A single phenylalanine, the only one in the chain, lies among valines and arginines on the β-sheet of the bacterial sulfur carrier protein CysO. This surface is the target for a 93-residue minibinder. All structures and binding effects described here come from computation, not measurement.

Target sequence: MSGSDRAVARVHVVLPAYLQRLVGLPATTCTVTVPRGNATVGEVLEVLEGRYPTLRGVLRLPGAGRVKPHLRVFAGTRDVTLDGLQEALPEEVTSGRAELRIVASLSGG

Starting binder: MRRIGGNEVFISPPEVRRYPGEVTLSVFVRIRDRRGNVVEVIIVANKDLRTLRFQLFGMDPEDLLDEEIREALREIVEEAKREFREMFRRLGV

Computed backbone of the complex, before any changes:
Amino acid sequence: MSGSDRAVARVHVVLPAYLQRLVGLPATTCTVTVPRGNATVGEVLEVLEGRYPTLRGVLRLPGAGRVKPHLRVFAGTRDVTLDGLQEALPEEVTSGRAELRIVASLSGG
Amino acid sequence: MRRIGGNEVFISPPEVRRYPGEVTLSVFVRIRDRRGNVVEVIIVANKDLRTLRFQLFGMDPEDLLDEEIREALREIVEEAKREFREMFRRLGV
């Protein structure tokens, strides 16, 4: 229903390379559509995990309110990890101007 | 924009986030080597009442570090740690 485009947000998600390989992603970004009234990290992850079942339990433990400790979530250059999974995404992400990046800790830091 | 060794380095302005009982500082770092290869990392400092902790995050750390980039990153991280400690002091945290 193209007439409802204002009701959804199209979020461009970037995954770490090992997760791109795990899901067989053909491109570096994956676009996820979520309801604009509930455009949160949690909703994006729910859609992503539904699309790629191999991600279930990989990004977060069942019932967890945030991603696993070795992961961080960035809205553009803004770290939103500790805001929690239910916090609304910044407008630059929901508009598609910036990406939602999932990044992993570097060993030996 | 600055250079470290043969690398071009961009470091974002620090982002300050405040949470109940915790403050974080983060910077986004982009390093481009002479060949045009790009490494992106985020340096994060977390401060609660008793602990200051530094972490680095990236897309694929093991595939991305050659010697020259690794040395540049080390220098950037140590500099960021000093800057972040000063910023926490100014914030009264």
């Amino acid at each position: 229903m193209s007439g409802s485009d204002r009701a959804v947000a199209r979020v461009h998600v970037v995954l770490p390379a090992y997760l791109q390989r795990l899901v067989g992603l053909p491109a570096t970004t994956c676009t996820v559509t979520v309801p604009r009234g509930n455009a949160t990290v949690g909703e994006v992850l729910e859609v992503l995990e539904g699309r790629y079942p191999t991600l279930r339990g990989v990004l977060r433990l069942p019932g967890a309110g945030r991603v696993k400790p070795h992961l961080r979530v960035f809205a553009g250059t803004r770290d939103v990890t500790l805001d929690g999974l239910q916090e609304a995404l910044p407008e630059e992400v929901t508009s598609g101007r910036a990406e939602l990046r999932i990044v992993a800790s570097l060993s030996g830091g | 924009m600055r250079r470290i060794g043969g690398n071009e380095v961009f470091i974002s302005p620090p982002e300050v986030r405040r949470y109940p009982g915790e403050v974080t500082l983060s910077v986004f770092v982009r390093i481009r080597d002479r060949r045009g290869n790009v490494v992106e990392v985020i340096i994060v400092a977390n401060k609660d009442l008793r602990t200051l902790r530094f972490q680095l995050f990236g897309m694929d750390p093991e595939d991305l570090l050659d010697e020259e980039i690794r040395e540049a990153l080390r220098e950037i991280v140590e500099e960021a740690k000093r800057e972040f400690r000063e910023m926490f002091r100014r914030l009264g945290v």

In the starting model, the binder's Ile42 rests on that phenylalanine, CysO's Phe74. Binder residues Leu56 and Gly58 form backbone hydrogen bonds with the target's Leu106 and Ala104, while the binder's Arg17 and Tyr19 reach the target's Asp83. Each trial mutates the template, the best binder so far.

## Trial 1: positions 25, 42 and 57

The variant with leucine 25 to alanine, isoleucine 42 to valine and phenylalanine 57 to tyrosine is predicted to bind the target far better. Tyr57 keeps the old ring's packing on CysO's Arg72, Val103, Ala104 and Ser105, and adds a hydrogen bond to Arg72. The smaller Val42 keeps target Phe74 but loses Val103, and position 25 makes no steady contact. The binder's Arg53 also stops crowding the like-charged Arg72. Credit cannot be divided, and all three mutations enter the template.

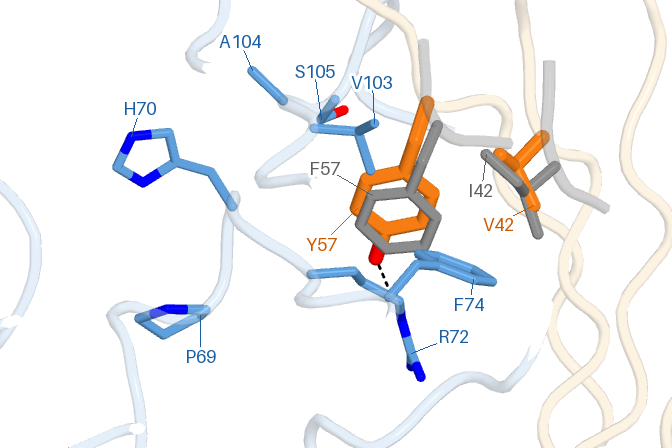
Phenylalanine 57 to tyrosine and isoleucine 42 to valine near target Arg72, Phe74 and Val103, with old side chains gray, new ones orange and target residues blue. Here and below, any dashes link polar atoms that lie close in one sampled model; the text goes by what most predictions agree on, which may be fewer bonds.

## Trial 2: positions 19 and 64

Carrying tyrosine 19 to glutamate and leucine 64 to phenylalanine, the binder is predicted to attach much less firmly. Tyr19 covers CysO's Leu82 and hydrogen-bonds to Asp83, whereas glutamate only grazes Arg66 and Leu82. A carboxylate plausibly suits this greasy, acidic spot poorly. Helical position 64 touches target Leu106 either way. The template stays.

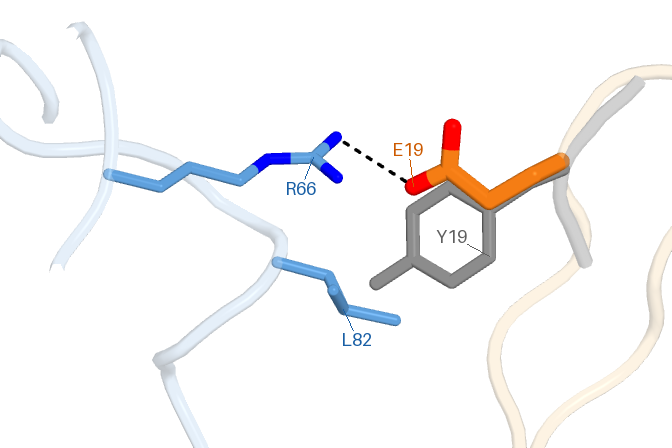
Tyrosine 19 to glutamate near target Arg66 and Leu82, with the old binder laid onto the new pose.

## Trial 3: positions 22, 56 and 64

With glutamate 22 to leucine, leucine 56 to aspartate and leucine 64 to histidine applied, modelled binding is greatly reduced. No reliable complex emerges. In the template, which is kept, Glu22 touches CysO's Leu82 and both leucines lean on its Leu106, so stripping that nonpolar cover is one possible cause.

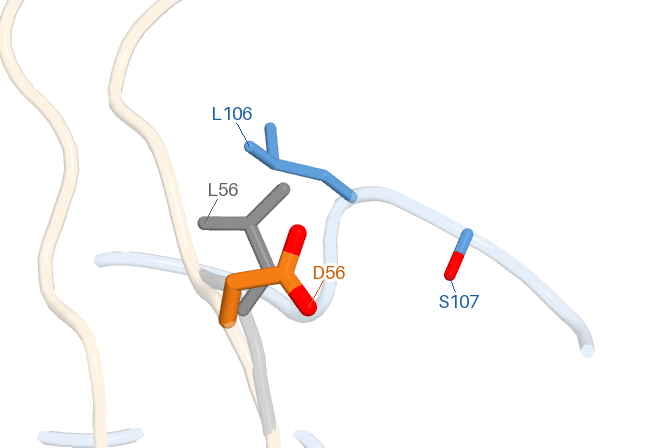
Leucine 56 to aspartate beside target Leu106 and Ser107.

## Trial 4: position 26

After mutating serine 26 to glycine, predicted affinity holds. Serine's contact with CysO's Phe74 disappears, which suggests that it contributes little. The template keeps serine.

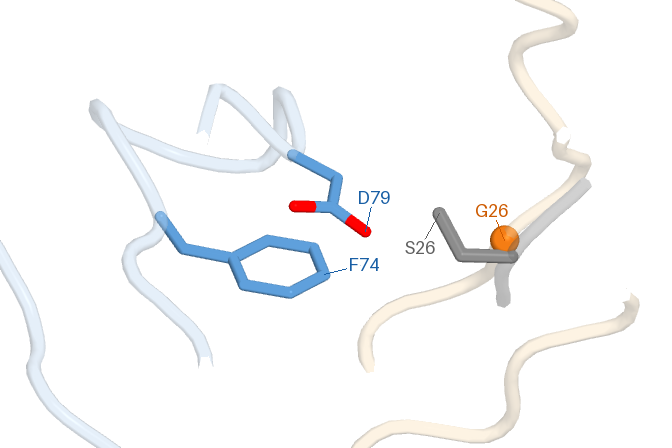
Serine 26 to glycine near target Phe74 and Asp79.

## Trial 5: positions 26 and 56

Carrying serine 26 to phenylalanine and leucine 56 to isoleucine, the design is expected to be a much weaker binder than the template. The new ring touches CysO's Phe74 and Asp79. Ile56 keeps the backbone bond to target Leu106 but no longer packs against it. Either crowding at 26 or lost packing at 56 could be responsible, and neither mutation is kept.

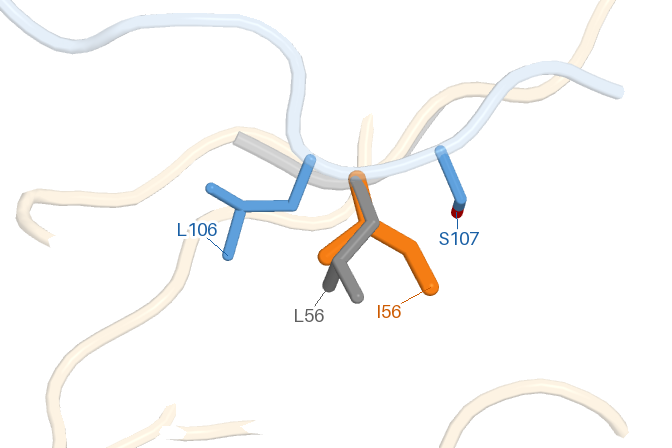
Leucine 56 to isoleucine beside target Leu106 and Ser107.

## Trial 6: positions 28 and 56

The variant with phenylalanine 28 to leucine and leucine 56 to asparagine is predicted to perform far worse than the template. Leu28 still meets CysO's Arg101 and also touches Thr77. Asn56 retains only the backbone bond to target Leu106, and the binder's Met59 loses its hold on Leu15, Ala17 and Arg101. This edge of the interface seems to loosen, and the template stands.

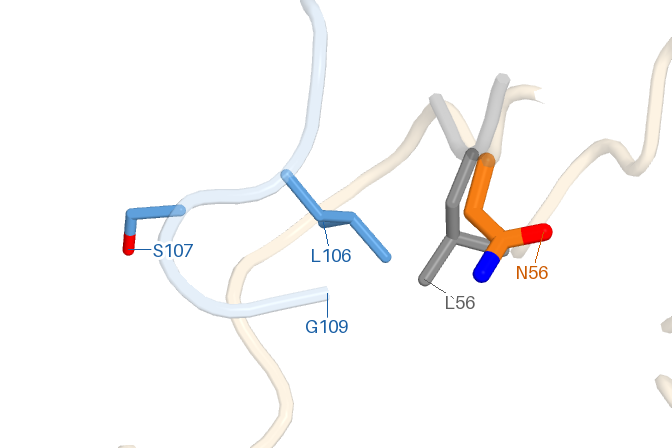
Leucine 56 to asparagine near target Leu106, Ser107 and Gly109.

## Trial 7: positions 26 and 55

The variant with serine 26 to asparagine and glutamine 55 to methionine is predicted to bind the target better. Asn26 stays against CysO's Phe74, and its amide reaches the backbone of Thr77 to form a hydrogen bond. Met55 gives up glutamine's bond to target Ser105 and merely brushes Arg72. The new bond is a plausible explanation, though untested alone. Both mutations join the template.

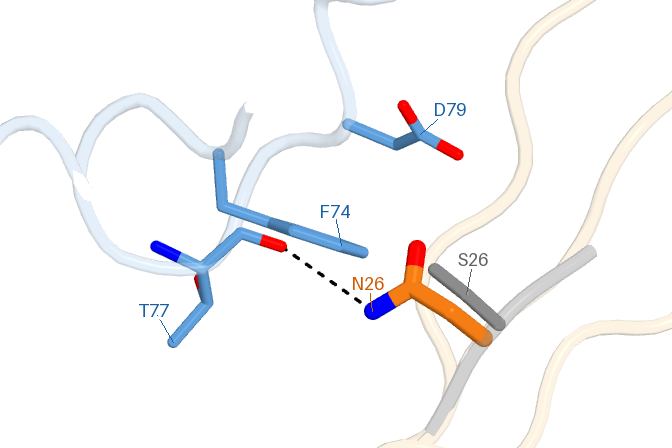
Serine 26 to asparagine among target Phe74, Thr77 and Asp79.

## Trial 8: position 40

Carrying glutamate 40 to threonine, the binder is expected to attach more firmly. Glu40 forms a salt bridge with CysO's Arg101, while threonine makes no lasting contact, so the contacts do not explain the gain. Threonine's general liking for β-strands may help. Thr40 enters the template.

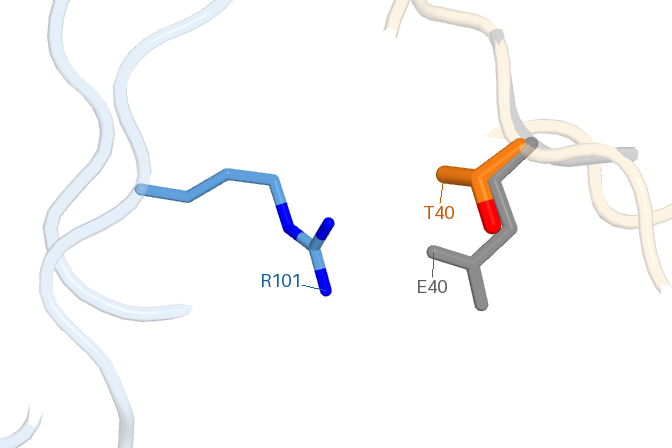
Glutamate 40 to threonine near target Arg101.

## Trial 9: positions 56 and 57

With leucine 56 to glutamine and tyrosine 57 to lysine applied, computed binding is sharply reduced. The binder shifts, losing its backbone bonds to CysO's Leu106 and Ala104. Gln56 only skims target Val103, and Lys57 keeps none of tyrosine's contacts, perhaps because Arg72 repels it. The template is unchanged.

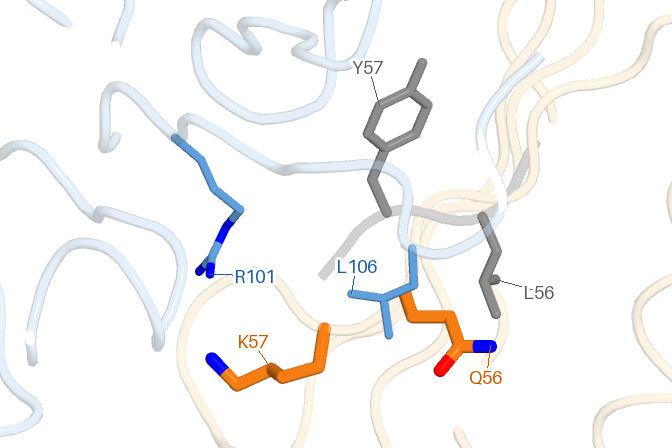
Tyrosine 57 to lysine and leucine 56 to glutamine, with target Arg101 and Leu106 and the old binder laid onto the new pose.

## Trial 10: positions 28 and 56

After mutating phenylalanine 28 to tryptophan and leucine 56 to phenylalanine, predicted affinity stays about level. Trp28 covers the same target residues, Phe74, Thr77 and Arg101. Phe56 keeps the backbone bond to CysO's Leu106 without leucine's packing, so that packing is apparently not essential, unless tryptophan compensates. The template remains.

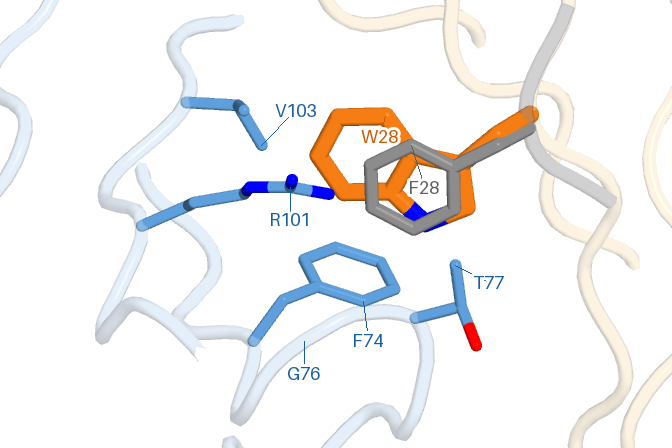
Phenylalanine 28 to tryptophan against target Phe74, Thr77 and Arg101.

## Trial 11: positions 15, 17 and 19

Carrying glutamate 15 to histidine, arginine 17 to glutamate and tyrosine 19 to histidine, the design is modelled as a far weaker binder. Glu17 replaces a like-charge encounter with CysO's Arg78 with a salt bridge, but forfeits arginine's links to Asp83 and the Asp79 backbone. His15 loses the hydrogen bond to target Thr77, while His19 still reaches Leu82 and Asp83. One new charge pair seemingly cannot replace this network, so the template stays.

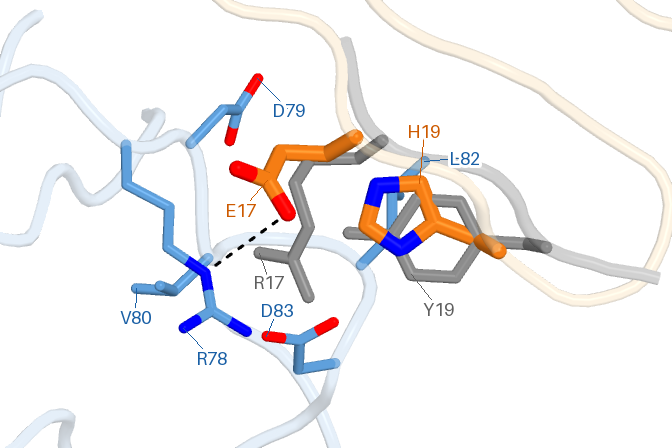
Arginine 17 to glutamate and tyrosine 19 to histidine near target Arg78, Asp79, Leu82 and Asp83.

## Trial 12: position 26

The asparagine 26 to arginine variant is predicted to perform far worse than the template. Arginine gains a salt bridge with CysO's Asp79 but abandons Phe74 and the Thr77 backbone, and the binder's Glu15 also loses Thr77. The long side chain may simply not fit here. Asn26 is retained.

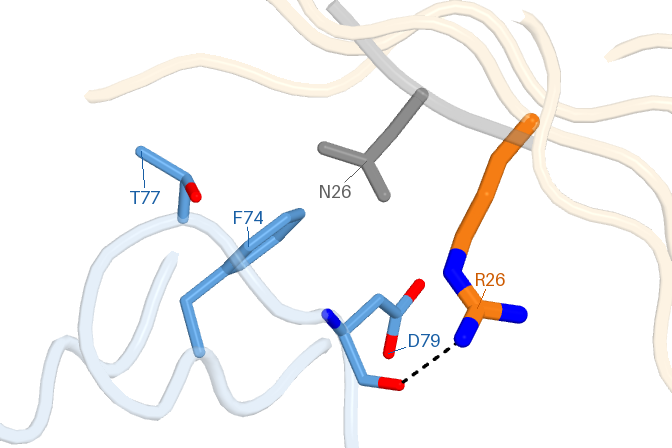
Asparagine 26 to arginine near target Phe74, Thr77 and Asp79.

## Trial 13: positions 28 and 56

The variant with phenylalanine 28 to tyrosine and leucine 56 to glutamate is expected to bind much worse. Tyr28 preserves the ring's packing and adds a hydrogen bond to CysO's Arg101. Glu56 keeps only the backbone bond, placing a charge near the nonpolar target Leu106. The binder's Glu15 and Arg17 also lose hydrogen bonds to the target loop. Glu56 is the likelier suspect, but neither mutation is carried forward.

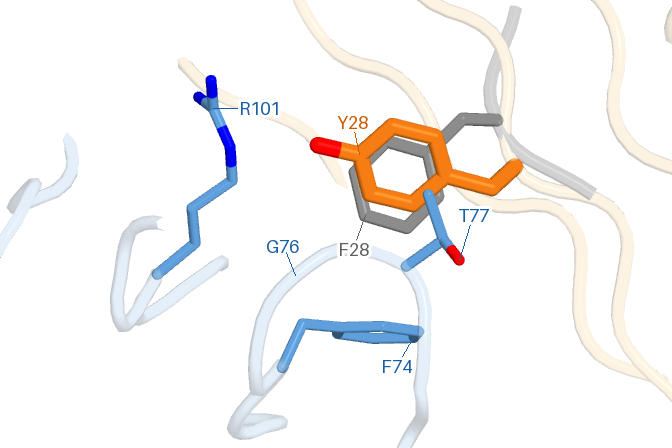
Phenylalanine 28 to tyrosine among target Phe74, Thr77 and Arg101.

## Trial 14: positions 15, 28 and 56

Carrying glutamate 15 to glutamine, phenylalanine 28 to valine and leucine 56 to histidine, the binder is expected to attach far less firmly. Its placement is too uncertain to read contacts from. Valine removes the ring that covers CysO's Phe74 and histidine puts a polar group by Leu106, and either might matter. The template stands.

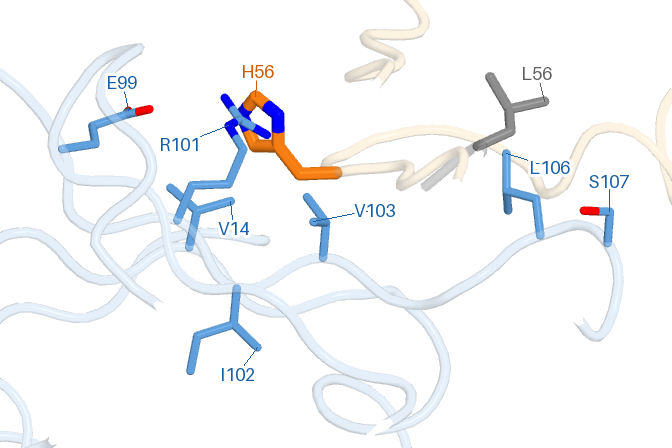
Leucine 56 to histidine, laid onto the template's pose, with target Val103, Leu106 and Ser107.

## Trial 15: positions 55 and 57

With methionine 55 to serine and tyrosine 57 to glutamine applied, predicted binding is reduced. Ser55 loses only a faint contact with CysO's Arg72. Gln57 touches the same target residues as tyrosine but trades the hydrogen bond to Arg72 for one to the Ser105 backbone. A flexible amide probably fills this space less well than a ring. The template is kept.

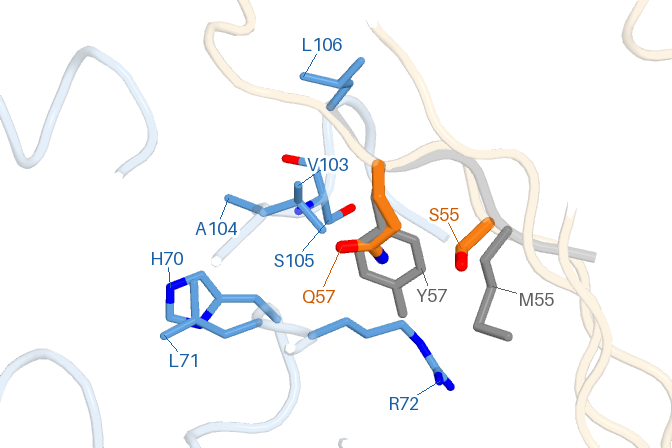
Tyrosine 57 to glutamine and methionine 55 to serine near target Arg72, Val103, Ala104 and Ser105.

## Trial 16: positions 15 and 22

After mutating glutamate 15 to serine and glutamate 22 to glutamine, predicted affinity holds. Ser15 gives up the hydrogen bond to CysO's Thr77 and lies only loosely by Thr77 and Arg78, while Gln22 still rests on Leu82. Neither charge appears necessary, but the template does not change.

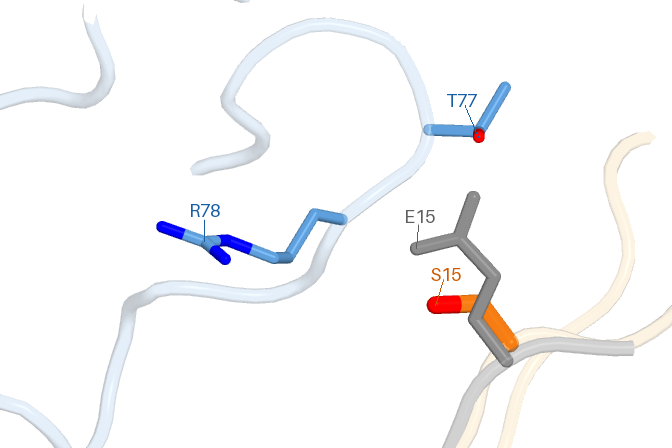
Glutamate 15 to serine near target Thr77 and Arg78.

## Trial 17: positions 24 and 57

Carrying threonine 24 to glutamine and tyrosine 57 to glutamate, the design is predicted to be a much weaker binder than the template. No dependable binding arrangement is found. Thr24 only grazes CysO's Arg72 and Asp79, so losing tyrosine's broad contact is the likelier cause, even though glutamate could in principle pair with Arg72. Both mutations are dropped.

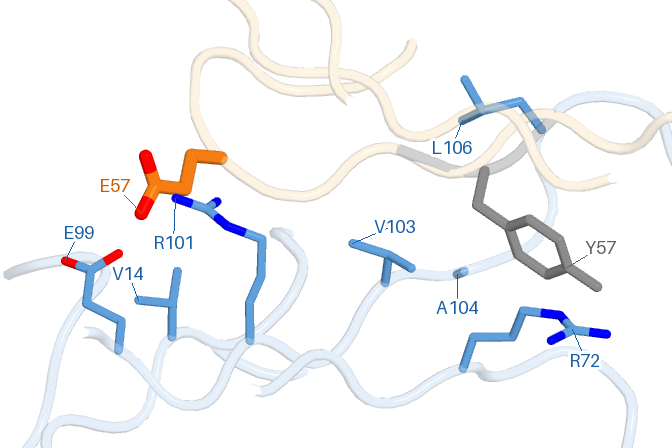
Tyrosine 57 to glutamate, laid onto the template's pose, with target Arg72, Val103 and Ala104.

## What CysO asks of a binder

The best design is the template from trial 8, combining Ala25, Asn26, Thr40, Val42, Met55 and Tyr57. It is predicted to bind far better than the starting design, with a confidently modelled interface.

Final binder: MRRIGGNEVFISPPEVRRYPGEVTANVFVRIRDRRGNVVTVVIVANKDLRTLRFMLYGMDPEDLLDEEIREALREIVEEAKREFREMFRRLGV

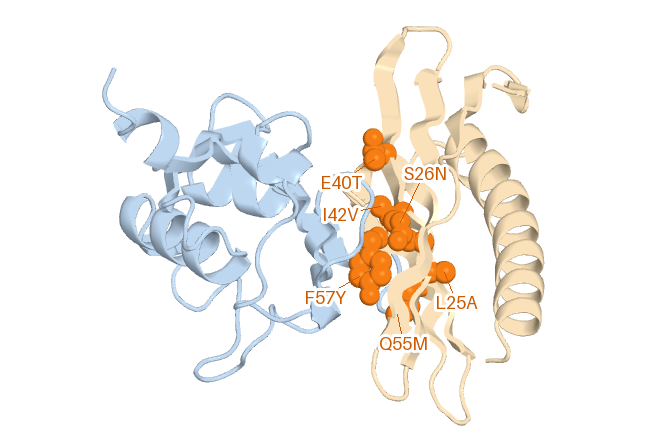
The whole final complex, with the target pale blue, the binder pale orange and side chains that differ from the start as orange spheres.

The predictions favor a binder strand whose residues 56 and 58 pair with the backbone of CysO's Leu106 and Ala104. Position 57 does best with tyrosine, packing across target residues 103 to 105 and bonding to Arg72. Position 56 appears to suit leucine or phenylalanine. Every variant with isoleucine or a polar residue there fares poorly, though always alongside other mutations.

Around CysO's Phe74, the models favor phenylalanine or tryptophan at binder position 28, valine at 42 and a compact residue at 26, preferably asparagine. Near the target's Leu82 and Asp83, they favor keeping the binder's Arg17 and Tyr19. Positions 15 and 22 seem more forgiving, and threonine is preferred to glutamate at 40.

The predictions argue against bulk at 26, charge at 56 or 57, and acidic residues at 17 or 19. They also caution against adding a salt bridge at the expense of existing packing and hydrogen bonds.